# Side-chain requirements of a minibinder against a bacterial hemin receptor

The binder covers a mostly helical surface on the hemin receptor of a Verrucomicrobiae bacterium. Phenylalanines give this surface a hydrophobic centre, bordered by lysine, histidine, arginine and acidic residues.

Target sequence: MIATELGVEPPDSEQVKLVKTCWKTLAGRRAEMVRCFYGRLFELEPSLKGSLFRDTDMEQQGKKLEDTLSFVVKGLDHFEFLVPAVGHLGQRHLEYGVKDGHYELLREALLDALRSTLGDGFGVPESGAWGATYDFLAAIMKQGPSAPARTVPGIDG

Starting minibinder, 75 residues: SEEEKEELEDFRELAEAGMGLFLDAGMSEKDFKKLLELMKKVVSESLKEAAEEIIKKVLERYREEFKKIYGEEAQ

The two are predicted to dock like this:
């Protein structure tokens, strides 16, 4: 149901495991990863620093991203509430002026930051798992709070 | 059972992570309560009473922390 209505497949169970392992490995270094993320984001699109992030406390913003990612990673086994929560987060992004094209920049910056921080622990399987997870969540965020929460009939069997 | 203890601990951890997320975003207590109720729906029936007790404690903490961060009494 979710994948059909969104047009994006959710990460499979192996990909979820890879994402959780990466996040666990980053314990103690998540602030570093987040700083890399914003550094890369502003390299990709310098105008964002003067627009979306104008007058933003970047240290506080970084902590918000850490908390968001922690909740998302922990919720990957619980789509029933993860989807509504992420949809609500997408609505907040829309209220801040975040546009669909920004999600592509955010994707690139995130993968680059993970790669930079995890090094050899972030190969092709890890990059694929995080990309698939991000694409799924970004699709939900673009839908907002009205993202479909109904299960498809095939779930019963 | 050991599986039920693990399930309840997972619920607690997710509720606390969600609290941090929603507090940082300035989301209303009403919206956070909706999230917690959705999370309770996926818990095993035998654990719903325990999950409800966790929800009550987490919502109380949410209200207190929201006031600390945003000073809502001035609004």
């Amino acid at each position: 149901m979710i994948a059909t209505e969104l047009g994006v497949e959710p990460p499979d169970s192996e990909q979820v495991k890879l994402v959780k392992t990466c996040w666990k490995t980053l314990a103690g270094r998540r602030a570093e990863m987040v700083r890399c993320f914003y550094g890369r984001l502003f390299e990709l699109e310098p105008s964002l620093k003067g627009s979306l992030f104008r007058d933003t406390d970047m240290e506080q913003q970084g902590k918000k991203l850490e908390d968001t990612l922690s909740f998302v990673v922990k919720g990957l086994d619980h789509f029933e509430f993860l989807v509504p929560a992420v949809g609500h987060l997408g609505q907040r992004h829309l209220e801040y002026g975040v546009k669909d094209g920004h999600y592509e920049l955010l994707r690139e910056a995130l993968l680059d930051a993970l790669r930079s921080t995890l090094g050899d622990g972030f190969g092709v399987p890890e990059s694929g798992a995080w990309g698939a997870t991000y694409d799924f969540l970004a699709a939900i965020m673009k839908q907002g709070p009205s993202a479909p929460a109904r299960t498809v009939p095939g779930i019963d069997g | 059972s050991e599986e039920e203890k693990e399930e309840l601990e997972d619920f607690r951890e997710l509720a606390e992570a969600g609290m941090g997320l929603f507090l940082d975003a300035g989301m209303s207590e009403k919206d956070f309560k909706k999230l917690l109720e959705l999370m309770k729906k996926v818990v095993s029936e035998s654990l719903k009473e325990a999950a409800e007790e966790i929800i009550k404690k987490v919502l109380e903490r949410y209200r207190e922390e929201f006031k600390k961060i945003y000073g809502e009494e001035a609004q």

The binder's first helix supplies most of the starting interface, running from a salt bridge with target K74, across F71, to a backbone hydrogen bond with R92. The loop that follows meets target H88, and the second helix lies against target F71, F81 and P84.

All structures and binding outcomes here are a model's predictions rather than measurements. Each round makes one mutation in the reference, the best design up to that point, and is judged against it.

## Round 1. E to D at position 13

In the binder's first helix, E13 forms a salt bridge with target K74. Mutation to D keeps the charge on a shorter side chain.

Predicted affinity is essentially unchanged, and the starting design remains the reference. D13 still touches K74 without the salt bridge, which suggests that this ion pair contributes little.

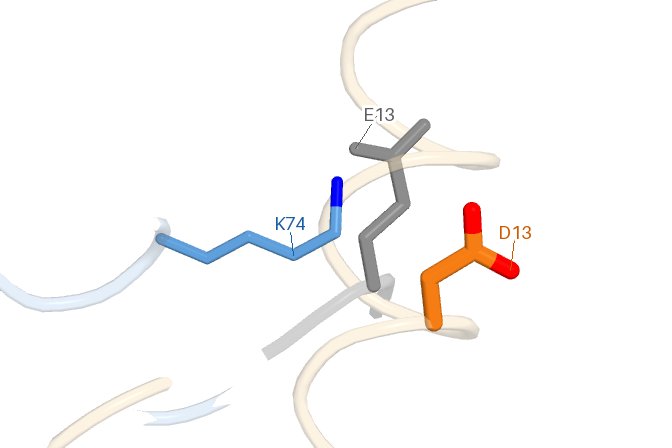
E to D at position 13 beside target K74, with the old side chain in gray, the new one in orange and target residues in blue. In every panel, a dashed line is a polar contact in that particular model; only those that persist from model to model count as bonds in the text.

## Round 2. A to M at position 25

Binder A25, at the end of the first helix, hydrogen bonds to target R92 through its backbone. M replaces its methyl group with a long, flexible chain.

Computed binding goes up, and this design becomes the reference. M25 retains the hydrogen bond and also lies against target H88, L89 and R92, probably burying surface that alanine cannot reach.

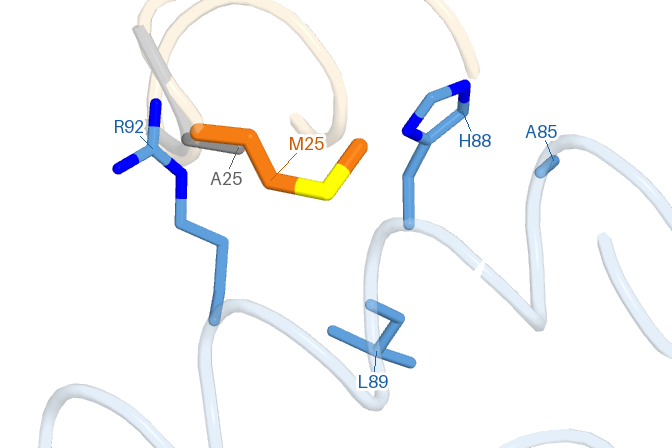
A to M at position 25 with target A85, H88, L89 and R92, the old binder superposed on the new pose.

## Round 3. L to F at position 38

L38, in the binder's second helix, rests against target F81 in the reference. It is mutated to the larger, aromatic F.

Predicted affinity falls sharply, so L38 stays. The mutant cannot be placed reliably on the target, leaving its contacts unknown. A rigid ring may not fit the space that leucine occupies.

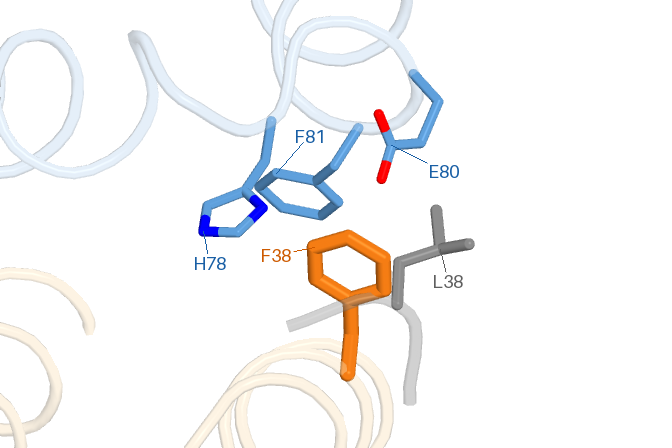
L to F at position 38, with target H78, E80 and F81.

## Round 4. F to A at position 22

Binder F22 reaches from the first helix to target A85. Mutation to A removes its ring.

Computed binding goes down, and the mutation is dropped. A22 makes no stable contact with the target. Binder M39 gains target F71, but binder M25 loses target L89 and binder M27 loses target H88, so the ring may also support its neighbours' packing.

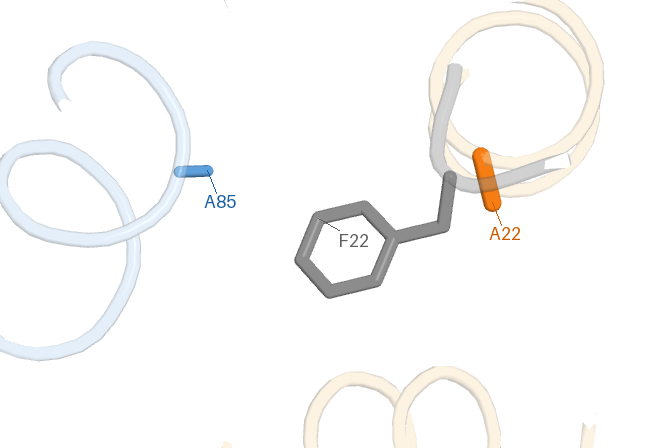
F to A at position 22, with target A85.

## Round 5. F to H at position 22

The same binder residue, F22, in contact with target A85, now becomes H, a smaller and more polar ring.

Predicted affinity holds about level, and the reference stands. H22 touches target F71 in place of A85, while binder E13 adds packing against target K74. Set beside alanine, this suggests that a ring is useful here even when partly polar.

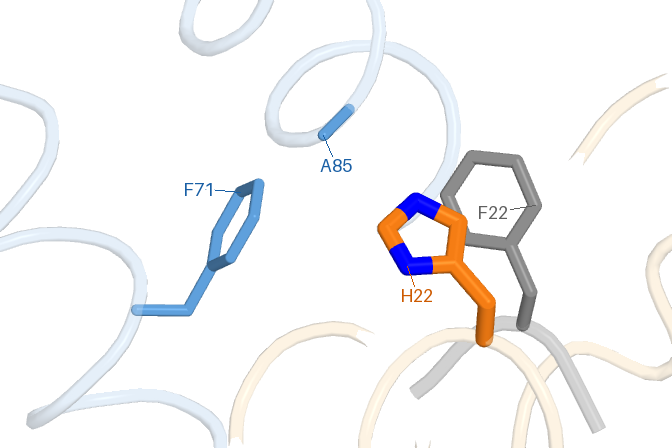
F to H at position 22, with target F71 and A85.

## Round 6. L to D at position 35

From the second helix, binder L35 contacts target F71 and F81. D substitutes a short, negatively charged side chain.

Computed binding goes down, and L35 is retained. D35 keeps F81 but loses F71. Binder L38 also parts from F81, and binder D24 loses its salt bridge to target K64, although binder E13 and L14 gain packing against target K74 and H78, respectively. The likely cost is stripping water from a carboxylate beside nonpolar rings.

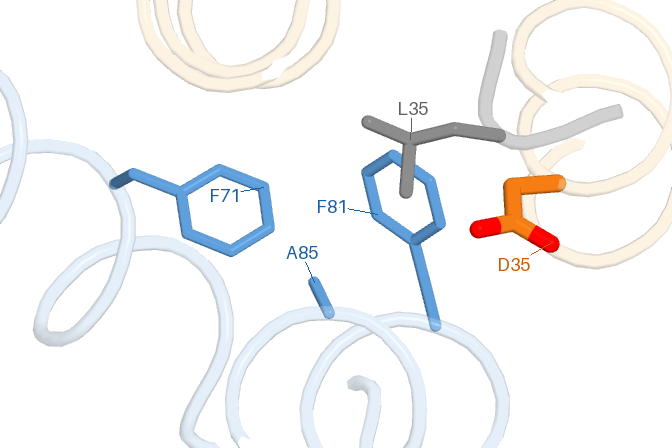
L to D at position 35, with target F71, F81 and A85.

## Round 7. D to E at position 24

Binder D24, in the first helix, lies against target K64 and forms a salt bridge with it. E extends the side chain by a methylene group.

Predicted affinity falls, leaving D24 in place. E24 still touches K64, but the salt bridge is gone. The shorter acid appears to position its charge better for this lysine.

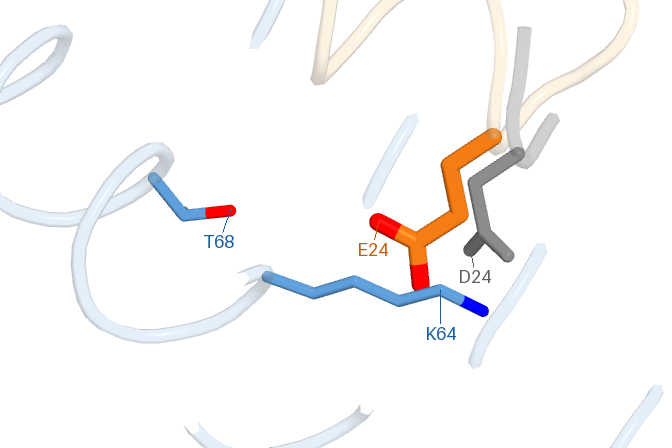
D to E at position 24, with target K64 and T68.

## Round 8. L to Y at position 21

L21, in the binder's first helix, sits against target T68 and F71. Y introduces a ring tipped with a hydroxyl.

The result is a large fall in predicted affinity, and the mutation is discarded. No dependable bound structure emerges. Tyrosine may be too bulky for this central position, or its hydroxyl may be buried without a partner.

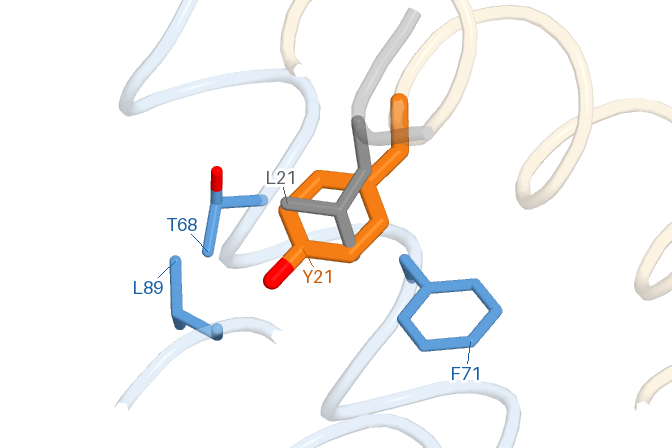
L to Y at position 21, with target T68, F71 and L89.

## Round 9. M to L at position 27

Binder M27 contacts target H88 from the loop after the first helix. L is also hydrophobic, but shorter and branched.

Computed binding scarcely moves, so the reference keeps M27. L27 maintains the contact with H88, which binder F22 now also touches. Binder D24 loses its salt bridge to target K64 and sits near the like charge of target D67. These gains and losses may offset each other.

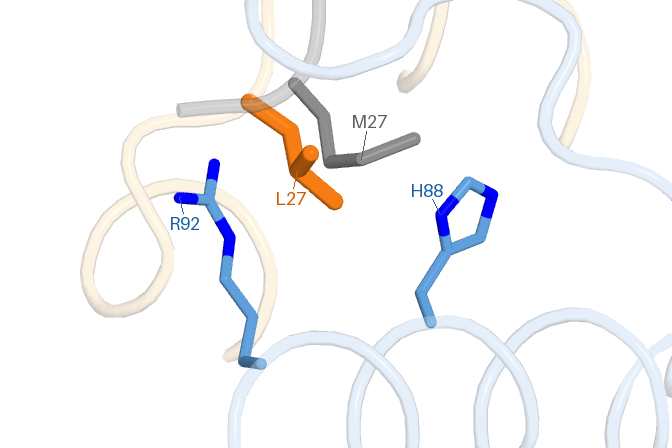
M to L at position 27, with target H88 and R92.

## Round 10. M to N at position 27

Binder M27, lying against target H88, is next exchanged for the small polar amide of N.

Predicted affinity falls, and the reference is unchanged. N27 hydrogen bonds to target R92 instead of touching H88. Binder M25 loses both its H88 contact and its backbone bond to R92, and binder F22 loses target A85. The new hydrogen bond seems a poor trade for these interactions.

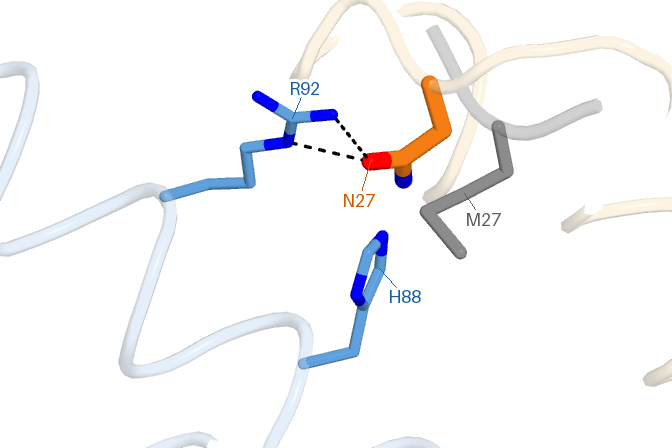
M to N at position 27, with target H88 and R92.

## Round 11. F to L at position 22

Binder F22, which touches target A85, is mutated to L, preserving hydrophobicity without the ring.

Computed binding goes down, and L22 is not adopted. The binder's placement is too uncertain to assign contacts. Since histidine is tolerated and alanine and leucine are not, a flat aromatic shape probably matters more than hydrophobicity alone.

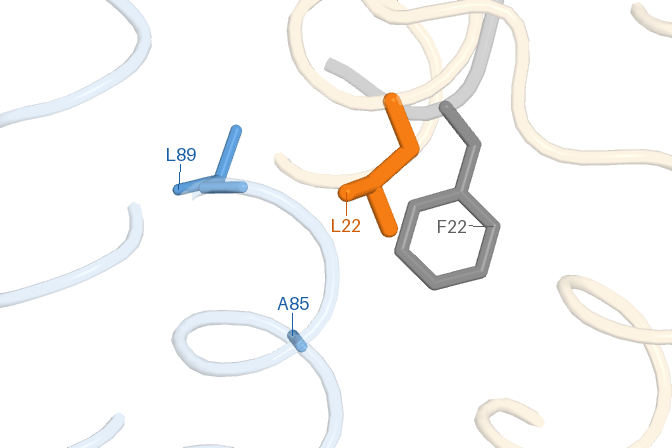
F to L at position 22, with target A85 and L89.

## Round 12. G to F at position 18

G18, in the binder's first helix, only grazes target F71. F adds a large side chain where there is none.

Predicted affinity falls steeply, and glycine stays. The model finds no convincing bound arrangement. The helix may pass so close to the target here that a ring forces the surfaces apart.

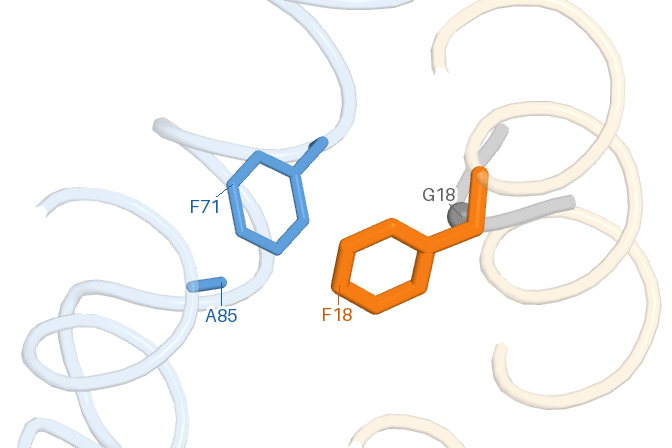
G to F at position 18, with target F71 and A85.

## Round 13. L to E at position 38

Binder L38, in contact with target F81, is replaced by the negatively charged E.

Computed binding goes down, so leucine again remains. With no trustworthy structure of the complex, any explanation is tentative, but a carboxylate would suit neither F81 nor the nearby target E80. Together with round 3, this points to a nonpolar residue of moderate size.

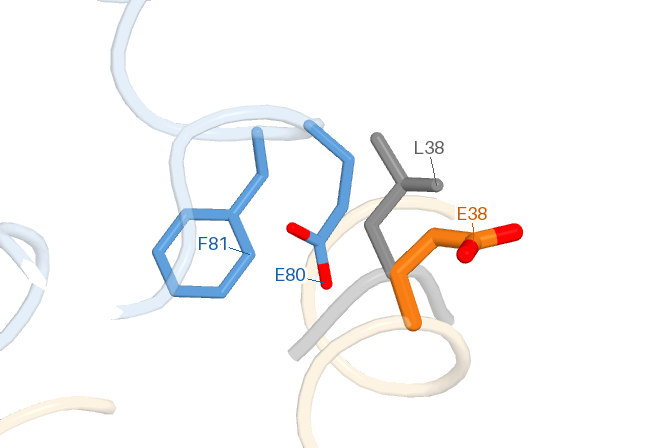
L to E at position 38, with target E80 and F81.

## Round 14. F to Y at position 22

Mutation to Y adds a hydroxyl to the ring of binder F22, which rests on target A85.

Predicted affinity rises, and the design carrying Y22 and M25 becomes the reference. Y22 keeps the A85 contact, and binder M39 gains target F71. The result fits a preference for rings, but the contacts do not explain the gain: the hydroxyl has no evident partner, and the same M39 contact appears with alanine in round 4.

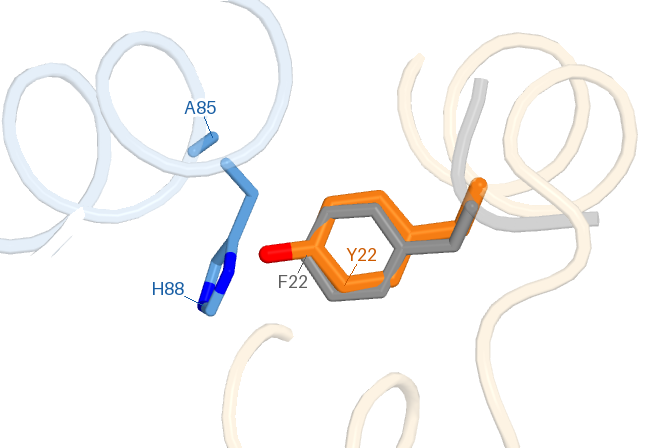
F to Y at position 22, with target A85 and H88.

## Round 15. M to I at position 27

Binder M27, still against target H88, becomes I, a hydrophobic residue that branches next to the backbone.

Computed binding goes down, and M27 is kept. I27 also touches H88, so the contacts leave the loss unexplained. Given the tolerance of leucine in the earlier reference, branching so near the backbone may strain the loop.

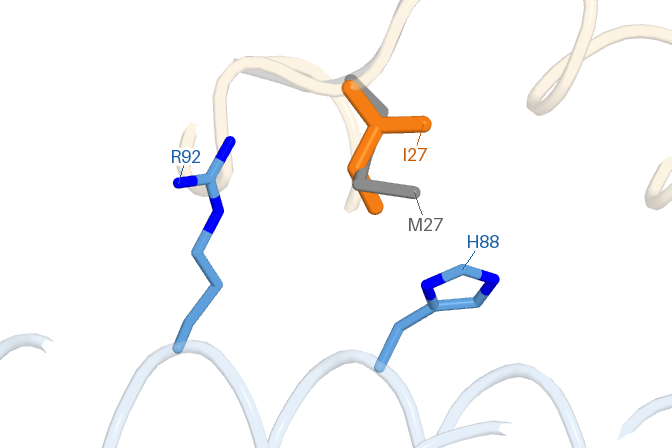
M to I at position 27, with target H88 and R92.

## Round 16. A to L at position 17

Binder A17, in the first helix, touches target F71. L extends its nonpolar side chain.

Predicted affinity rises substantially, making this design the reference. L17 keeps F71 and also reaches target D67, S70 and K74. It probably fills space along the target helix that alanine leaves open, where even polar residues offer carbon atoms for packing.

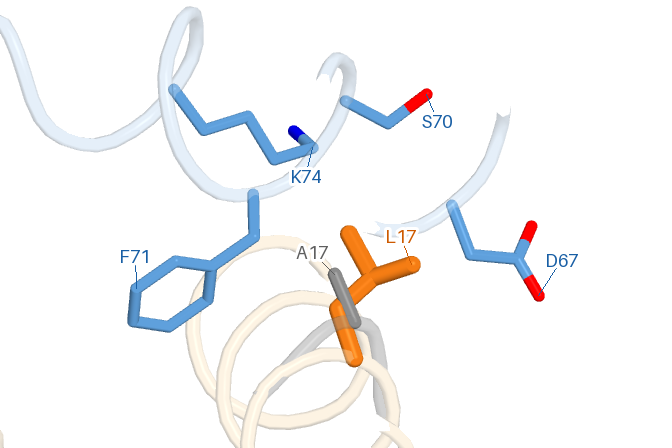
A to L at position 17, with target D67, S70, F71 and K74.

## The final design and the target's preferences

The best design combines A to L at position 17, F to Y at position 22 and A to M at position 25. Its computed binding is far above that of the starting design, and its interface is predicted with confidence.

Final sequence: SEEEKEELEDFRELAELGMGLYLDMGMSEKDFKKLLELMKKVVSESLKEAAEEIIKKVLERYREEFKKIYGEEAQ

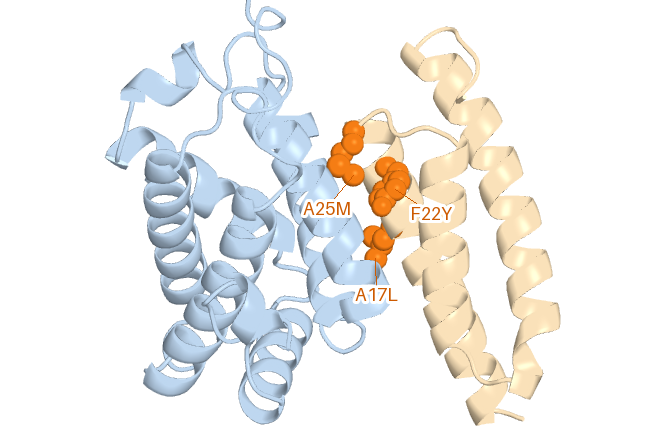
The final complex, with the target in pale blue, the binder in pale orange and side chains that differ from the start as orange spheres.

The predictions favor a nonpolar cover over target F71 and F81, supplied by binder L14, L17, L21, L35, L38 and M39. They reward longer hydrophobic side chains in place of alanine at position 17, where leucine reaches from target D67 to K74, and at position 25, where methionine meets target H88, L89 and R92 and keeps the backbone bond to R92.

Around this core, the predictions favor an aromatic ring at binder position 22, with tyrosine against target A85 the best of those tried, and methionine or leucine at position 27 against target H88. Aspartate is preferred to glutamate at position 24, opposite target K64, whereas either acid serves at position 13.

The binder mutations most costly to predicted affinity put large rings at positions 18, 21 and 38. The predictions also argue against acids at positions 35 and 38, removal of the ring at position 22, and asparagine or isoleucine at position 27.